A nanobody against a HicB family antitoxin

The surface this nanobody covers combines a helical stretch with neighbouring strands and loops, and mixes hydrophobic side chains with charged and polar ones. It belongs to a HicB family antitoxin from a type II toxin-antitoxin system.

Target sequence: MVDQYSIRIHIEEVENGQYLATSDEIPGLIAQGRTIEEAMEIAHDVARRLLESYKEHGDPLPDGLRRAKPGIDLDIAVTA

Starting nanobody: QVQLVESGGGSVQAGGSLRLSCAASGSNFIILKIGWYRQAPGKQRELVAAIILGAEPNYADFVKGRFTISRDNAKNTVYLQMNSLKPEDTAVYYCKALILRLGEHFGSGDYWGQGTQVTVSS

Structure prediction before any mutation:
């Protein structure tokens, strides 16, 4: 069975016009990409890998981690 | 490309100590997690100890109190101090890291070292 979590990501533009993604909810979550979309994709992959690591080690998940809700509303960034 | 190189393995008498090192080389990366796994002949590879960036070290139950993992960020190196060694600790020890790549090759991935043999004689 797969548990699903909601994770808040902060994305900001940094030097070189690239985008840095971070999260206060998962220690070690850092990702960077050339677009907001790429940074989000990489952040999602890093988050998944870190959560798998906690489970593999038998560690408790990070404090404040929230289970995903049945429905969500999102604002998305689009490059045009 | 990122490479992990283990060192510090060898033969020791029961009750002795060894210090393993895992050095990460390359450019444009961040280590998000790094740790040690071991595999004895005929057994499955198992976690020994690991550090996630920004978190306290984690240890397998069988290691408790005998091994200490530490990280030197300036050298991109992680150490495993192994004390009070037992014949049951005989295995190939592997370094594994979750690496965030930066620059033109953005992404994350797991990297393994080649392994270093630890042999503990009774």

All structures and binding outcomes here are model predictions, not experimental findings. Residues are numbered sequentially along each chain, without an antibody numbering scheme. Each trial mutates the working design, meaning the best binder so far, and is compared with it.

Trial 1. The predicted affinity conferred by L98F, in CDR3, trails that of the starting design. Neither version settles into a reliable position on the target, so contacts cannot explain why the aromatic ring does worse. Leucine stays.

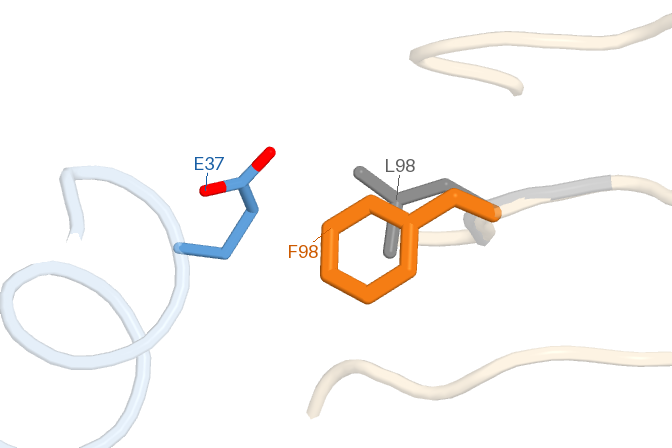
L98F near target E37, with the old binder laid onto the new pose, the old side chain gray, the new one orange and target residues blue. Only one of the repeated predictions is pictured each time, with dashes for its possible hydrogen bonds; the text counts only contacts that most of the models share.

Trial 2. Judged against the working design, the F106P variant has a firmer predicted hold. A well-defined pose appears, with this CDR3 proline resting against target G33 and R34. Proline restricts the backbone and may steady the loop in a shape that fits. The mutation is carried forward.

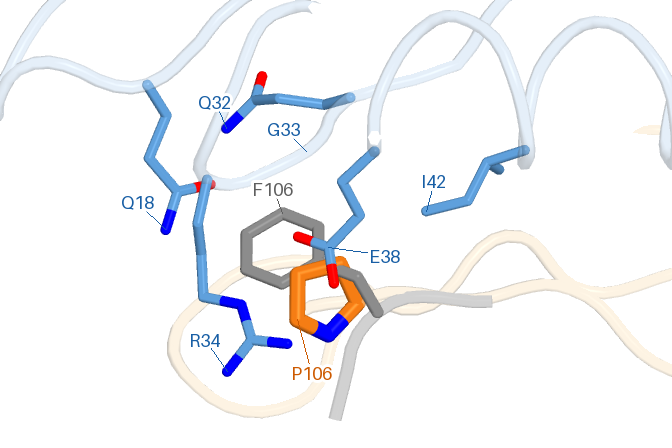
F106P with target G33, R34 and E38.

Trial 3. Should L32W in CDR1 and L100F in CDR3 be made together, predicted recognition deteriorates sharply. Binder L32 lies against target V46, and L100 against target I30 and A31. With both enlarged, the pose becomes uncertain. Crowding is plausible, though either ring could be responsible. Both leucines stay.

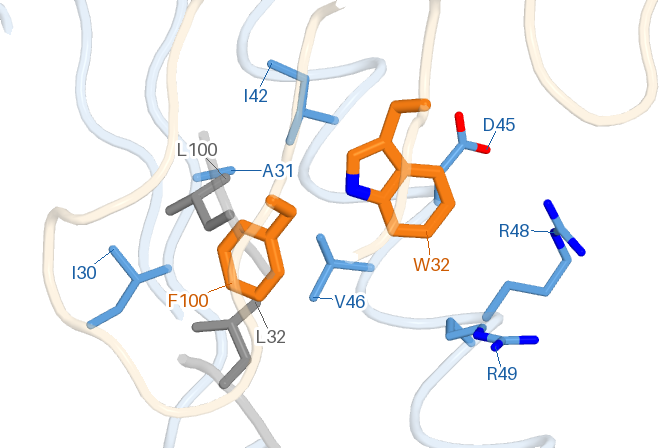
L32W and L100F with target I30, A31 and V46.

Trial 4. The predicted affinity of the A50S and N58R variant, with both mutations in CDR2, comes out ahead. Binder A50 only grazes target H57, whereas serine hydrogen-bonds to it. Arginine keeps the asparagine's packing against target H57 and D59, and replaces a hydrogen bond to D59 with a salt bridge. Framework L47 also gains contact with target E56. Both mutations suit this polar patch and are kept, though their contributions cannot be separated.

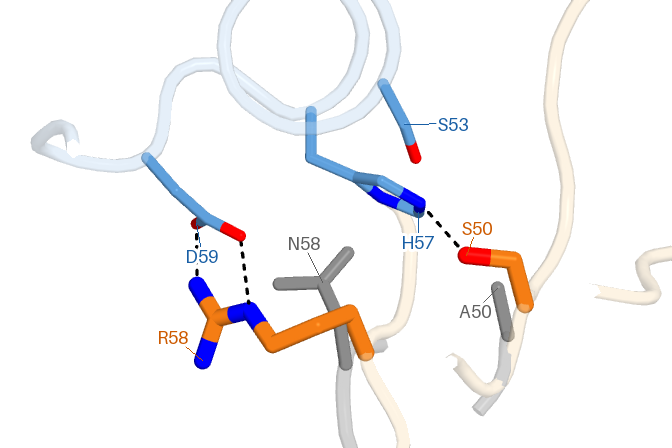
A50S and N58R with target S53, H57 and D59.

Trial 5. Here is the story with L32Q and the CDR3 mutation E104N: the variant is predicted to bind worse. Glutamine keeps the contact with target V46 and adds hydrogen bonds to the backbone of target G28 and I30. Binder N104 makes a backbone hydrogen bond to target R34, which E104 only brushes, and binder L53 settles against target G28. These apparent gains do not explain the loss, and the pair is dropped.

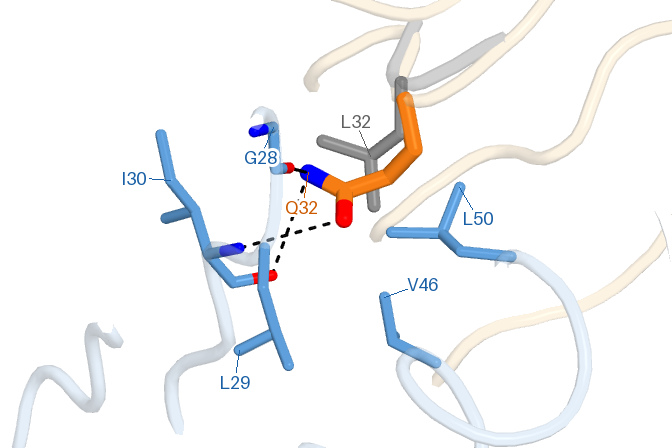
L32Q with target G28, I30 and V46.

Trial 6. The affinity predicted for R58K with E104R falls far below the working design's, and no reliable pose remains. Lysine retains the charge but may not reproduce arginine's broad contact with target H57 and D59. Meanwhile, R104 brings a positive charge near target R34. Either could hurt, and neither is kept.

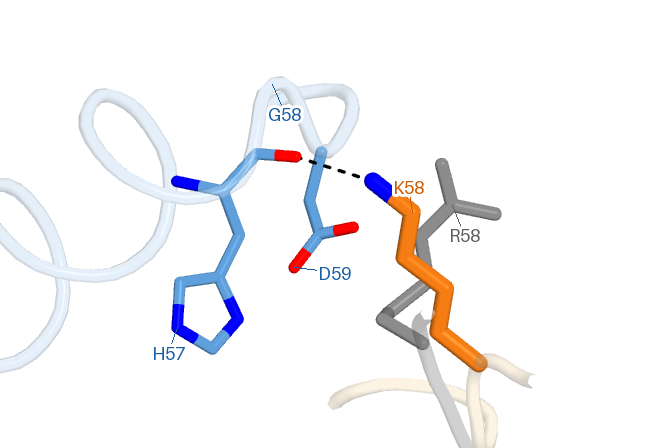
R58K with target H57 and D59.

Trial 7. Against the working design, the CDR3 variant carrying L98R and L102I has a much looser modelled hold. Binder L98 sits against target R49 and L50, and L102 against target Q32; the variant cannot be placed dependably. An arginine facing R49 may be repelled, although isoleucine's different branching could also matter. Both mutations are discarded.

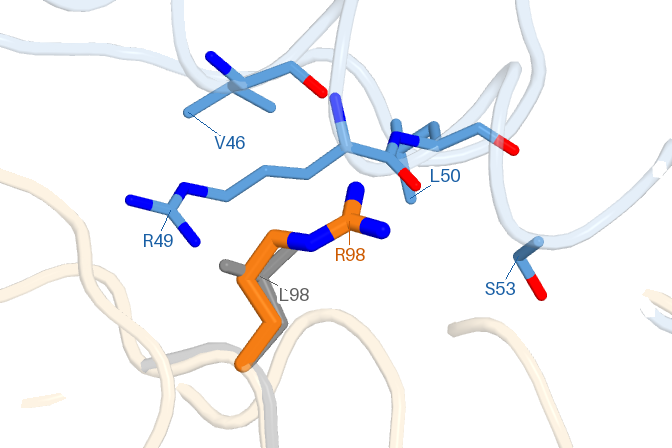
L98R, laid onto the earlier design's pose, with target R49 and L50.

Trial 8. If L32T and the CDR2 mutation L53I are made, predicted recognition declines steeply and the pose is lost. Binder L32 contacts target V46, while L53 skims target P27, G28 and I30. Both replacements branch close to the backbone, which might be awkward here. The leucines remain.

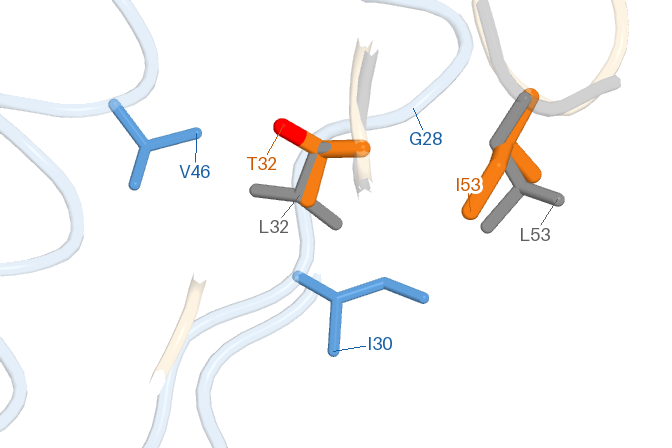
L32T and L53I, laid onto the earlier design's pose, with target G28, I30 and V46.

Trial 9. Set against the working design, K33E in CDR1 comes out ahead in computed affinity. Glutamate keeps lysine's hydrogen bond to target S53 but not its packing there. Binder R58 now touches and hydrogen-bonds to S53, giving up packing against target D59 while retaining the salt bridge. The reversed charge may help position that arginine. E33 joins the working design.

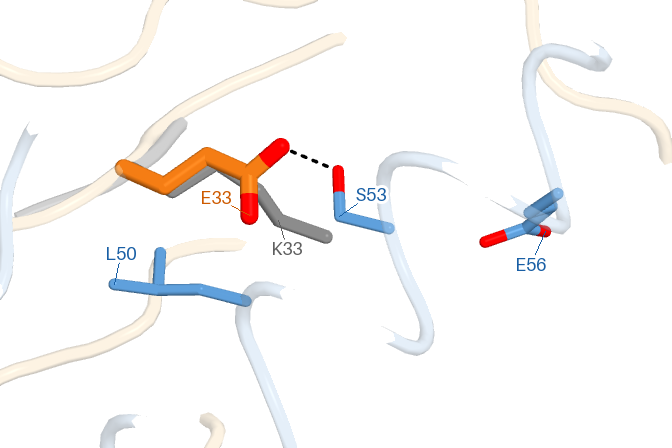
K33E with target L50, S53 and E56.

Trial 10. Take L32Y with the CDR2 mutation Y59L: this variant is predicted to bind far worse. Tyrosine at 32 meets target G28 and L50 instead of V46, and position 59 loses its faint contact with target H57. The nanobody shifts, so binder I30 reaches target I30 and binder H105 reaches target E41 and I42, but framework Y37 and L47 lose target E56. The larger ring may force this movement, though Y59L could contribute. Neither is kept.

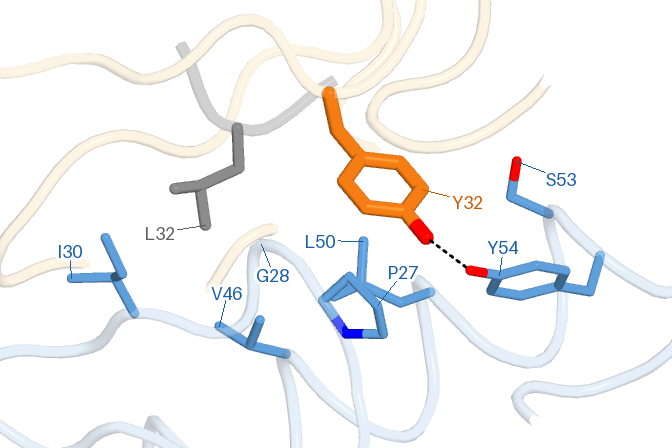
L32Y with target G28, V46 and L50.

Trial 11. The predicted affinity conferred by L32F alone trails the working design's by a wide margin. Leucine's contact with target V46 gives way to an uncertain pose. This isolates position 32 and, alongside the tryptophan and tyrosine variants, suggests too little room for an aromatic ring. Leucine stays.

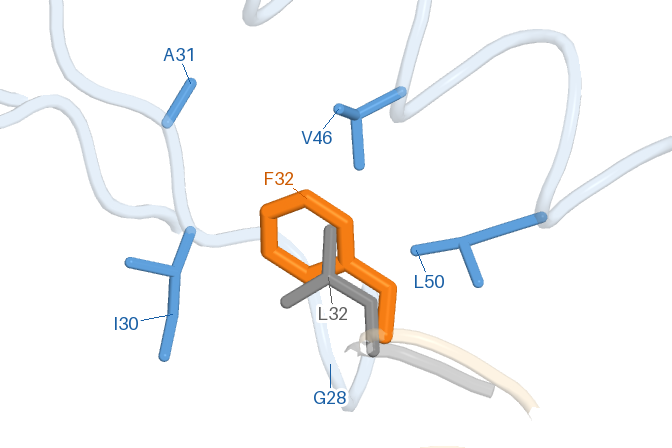
L32F, laid onto the earlier design's pose, with target G28, I30 and V46.

Trial 12. Judged against the working design, L32D gives a far looser predicted hold, with no trustworthy pose. Aspartate is close to leucine in size, so the likelier problem is burying a charge beside hydrophobic target V46. It is dropped.

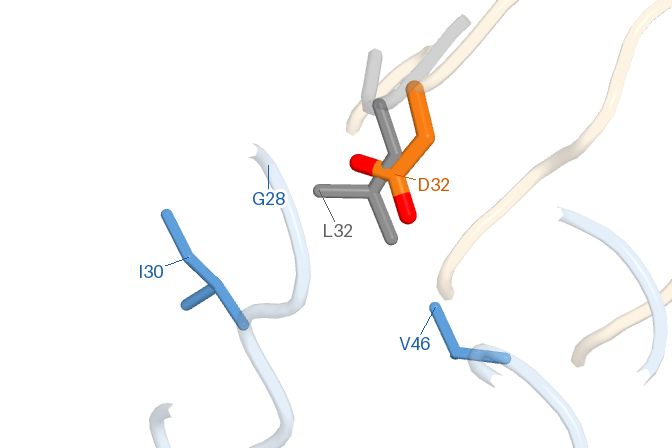
L32D with target G28, I30 and V46.

Trial 13. Should L32N and the CDR3 mutation D110Y be made, predicted recognition improves. Asparagine keeps the contact with target V46 and hydrogen-bonds to the backbone of target G28 and I30. Tyrosine trades aspartate's salt bridge to target R49 for packing against it. Binder I52 gains contact with target P27, and binder L53 forms a backbone-to-backbone hydrogen bond with G28. Glutamine makes the same bonds in trial 5, so the shorter amide may fit better, or Y110 may supply the gain. Both are carried forward.

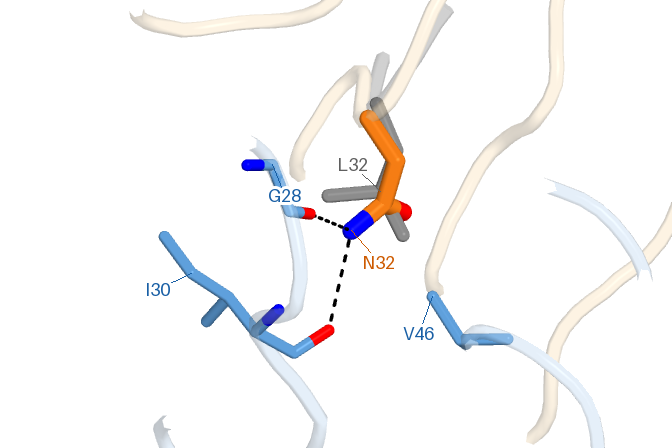
L32N with target G28, I30 and V46.

Trial 14. The modelled affinity of the L100V and S108A variant, both in CDR3, comes out ahead. Valine keeps contact with target A31 and exchanges target I30 for I42. Alanine gives up serine's hydrogen bond to target D45 and lightly touches target I42, D45, V46 and R49. Binder I30 now meets target I30, and binder P106 reaches target E38. Together, the smaller side chains may let the loops settle closer. Both are kept.

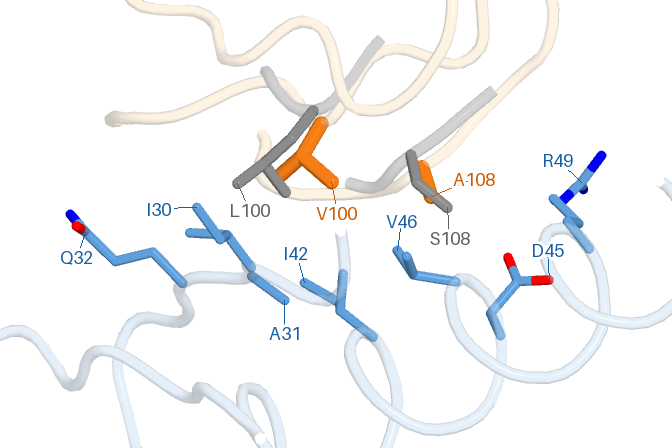
L100V and S108A with target A31, I42 and D45.

Trial 15. As for E104N on its own, it is predicted to bind about the same. Either residue now hydrogen-bonds to target R34 through its backbone, which plausibly makes the swap unimportant. That points to L32Q as the trouble in trial 5, although the rest of the binder has since changed. E104 stays.

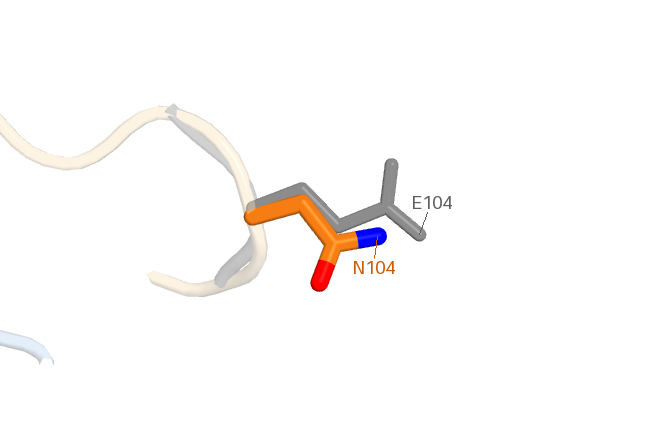
E104N, with no target residue close enough to be drawn.

Trial 16. The predicted affinity conferred by N32S with the CDR3 mutation G103N trails the working design's. Serine still bonds to the backbone of target G28 but loses target I30 and V46, perhaps because it is too short. Position 103 keeps its backbone hydrogen bond to target Q18, yet binder V100, E104 and P106 lose their respective contacts with target I42, R34 and E38. Replacing the flexible glycine may disturb CDR3. Both mutations are dropped.

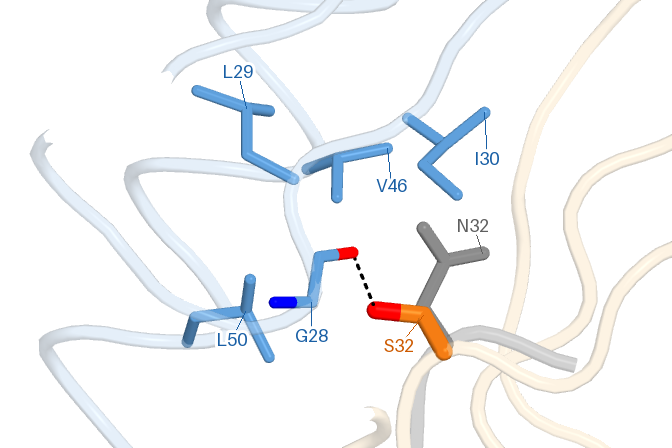
N32S with target G28, I30 and V46.

The best design overall is the one from trial 14, carrying L32N, K33E, A50S, N58R, L100V, F106P, S108A and D110Y. It has a confidently modelled interface and is predicted to bind far better than the start.

Final nanobody: QVQLVESGGGSVQAGGSLRLSCAASGSNFIINEIGWYRQAPGKQRELVASIILGAEPRYADFVKGRFTISRDNAKNTVYLQMNSLKPEDTAVYYCKALIVRLGEHPGAGYYWGQGTQVTVSS

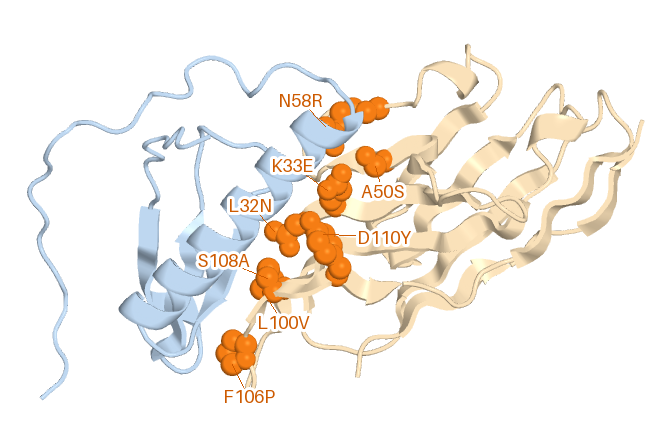
The whole final complex, with the target pale blue, the binder pale orange and side chains that differ from the start as orange spheres.

What does this target want? At binder position 32, the predictions favor a compact, neutral amide that touches target V46 and bonds to the backbone of target G28 and I30. Aromatic rings and aspartate are best avoided, while variants with glutamine, threonine or serine also fare worse, each alongside a second mutation.

Around target S53, E56, H57 and D59, the predictions favor polar partners: binder E33, Y37, S50 and R58, supported by L47. Binder I52 and L53 cover the loop at target P27 and G28.

In CDR3, they favor proline at 106 against target G33, R34 and E38, small residues at 100 and 108 near target I42, and L98 and Y110 against target R49. Binder L102 rests on target Q32, while G103 and E104 contribute backbone bonds, with asparagine tolerated at 104. Treat extra bulk at 98 and 100, or positive charge near target R34 and R49, with caution, remembering that most of those mutations are tested only in pairs.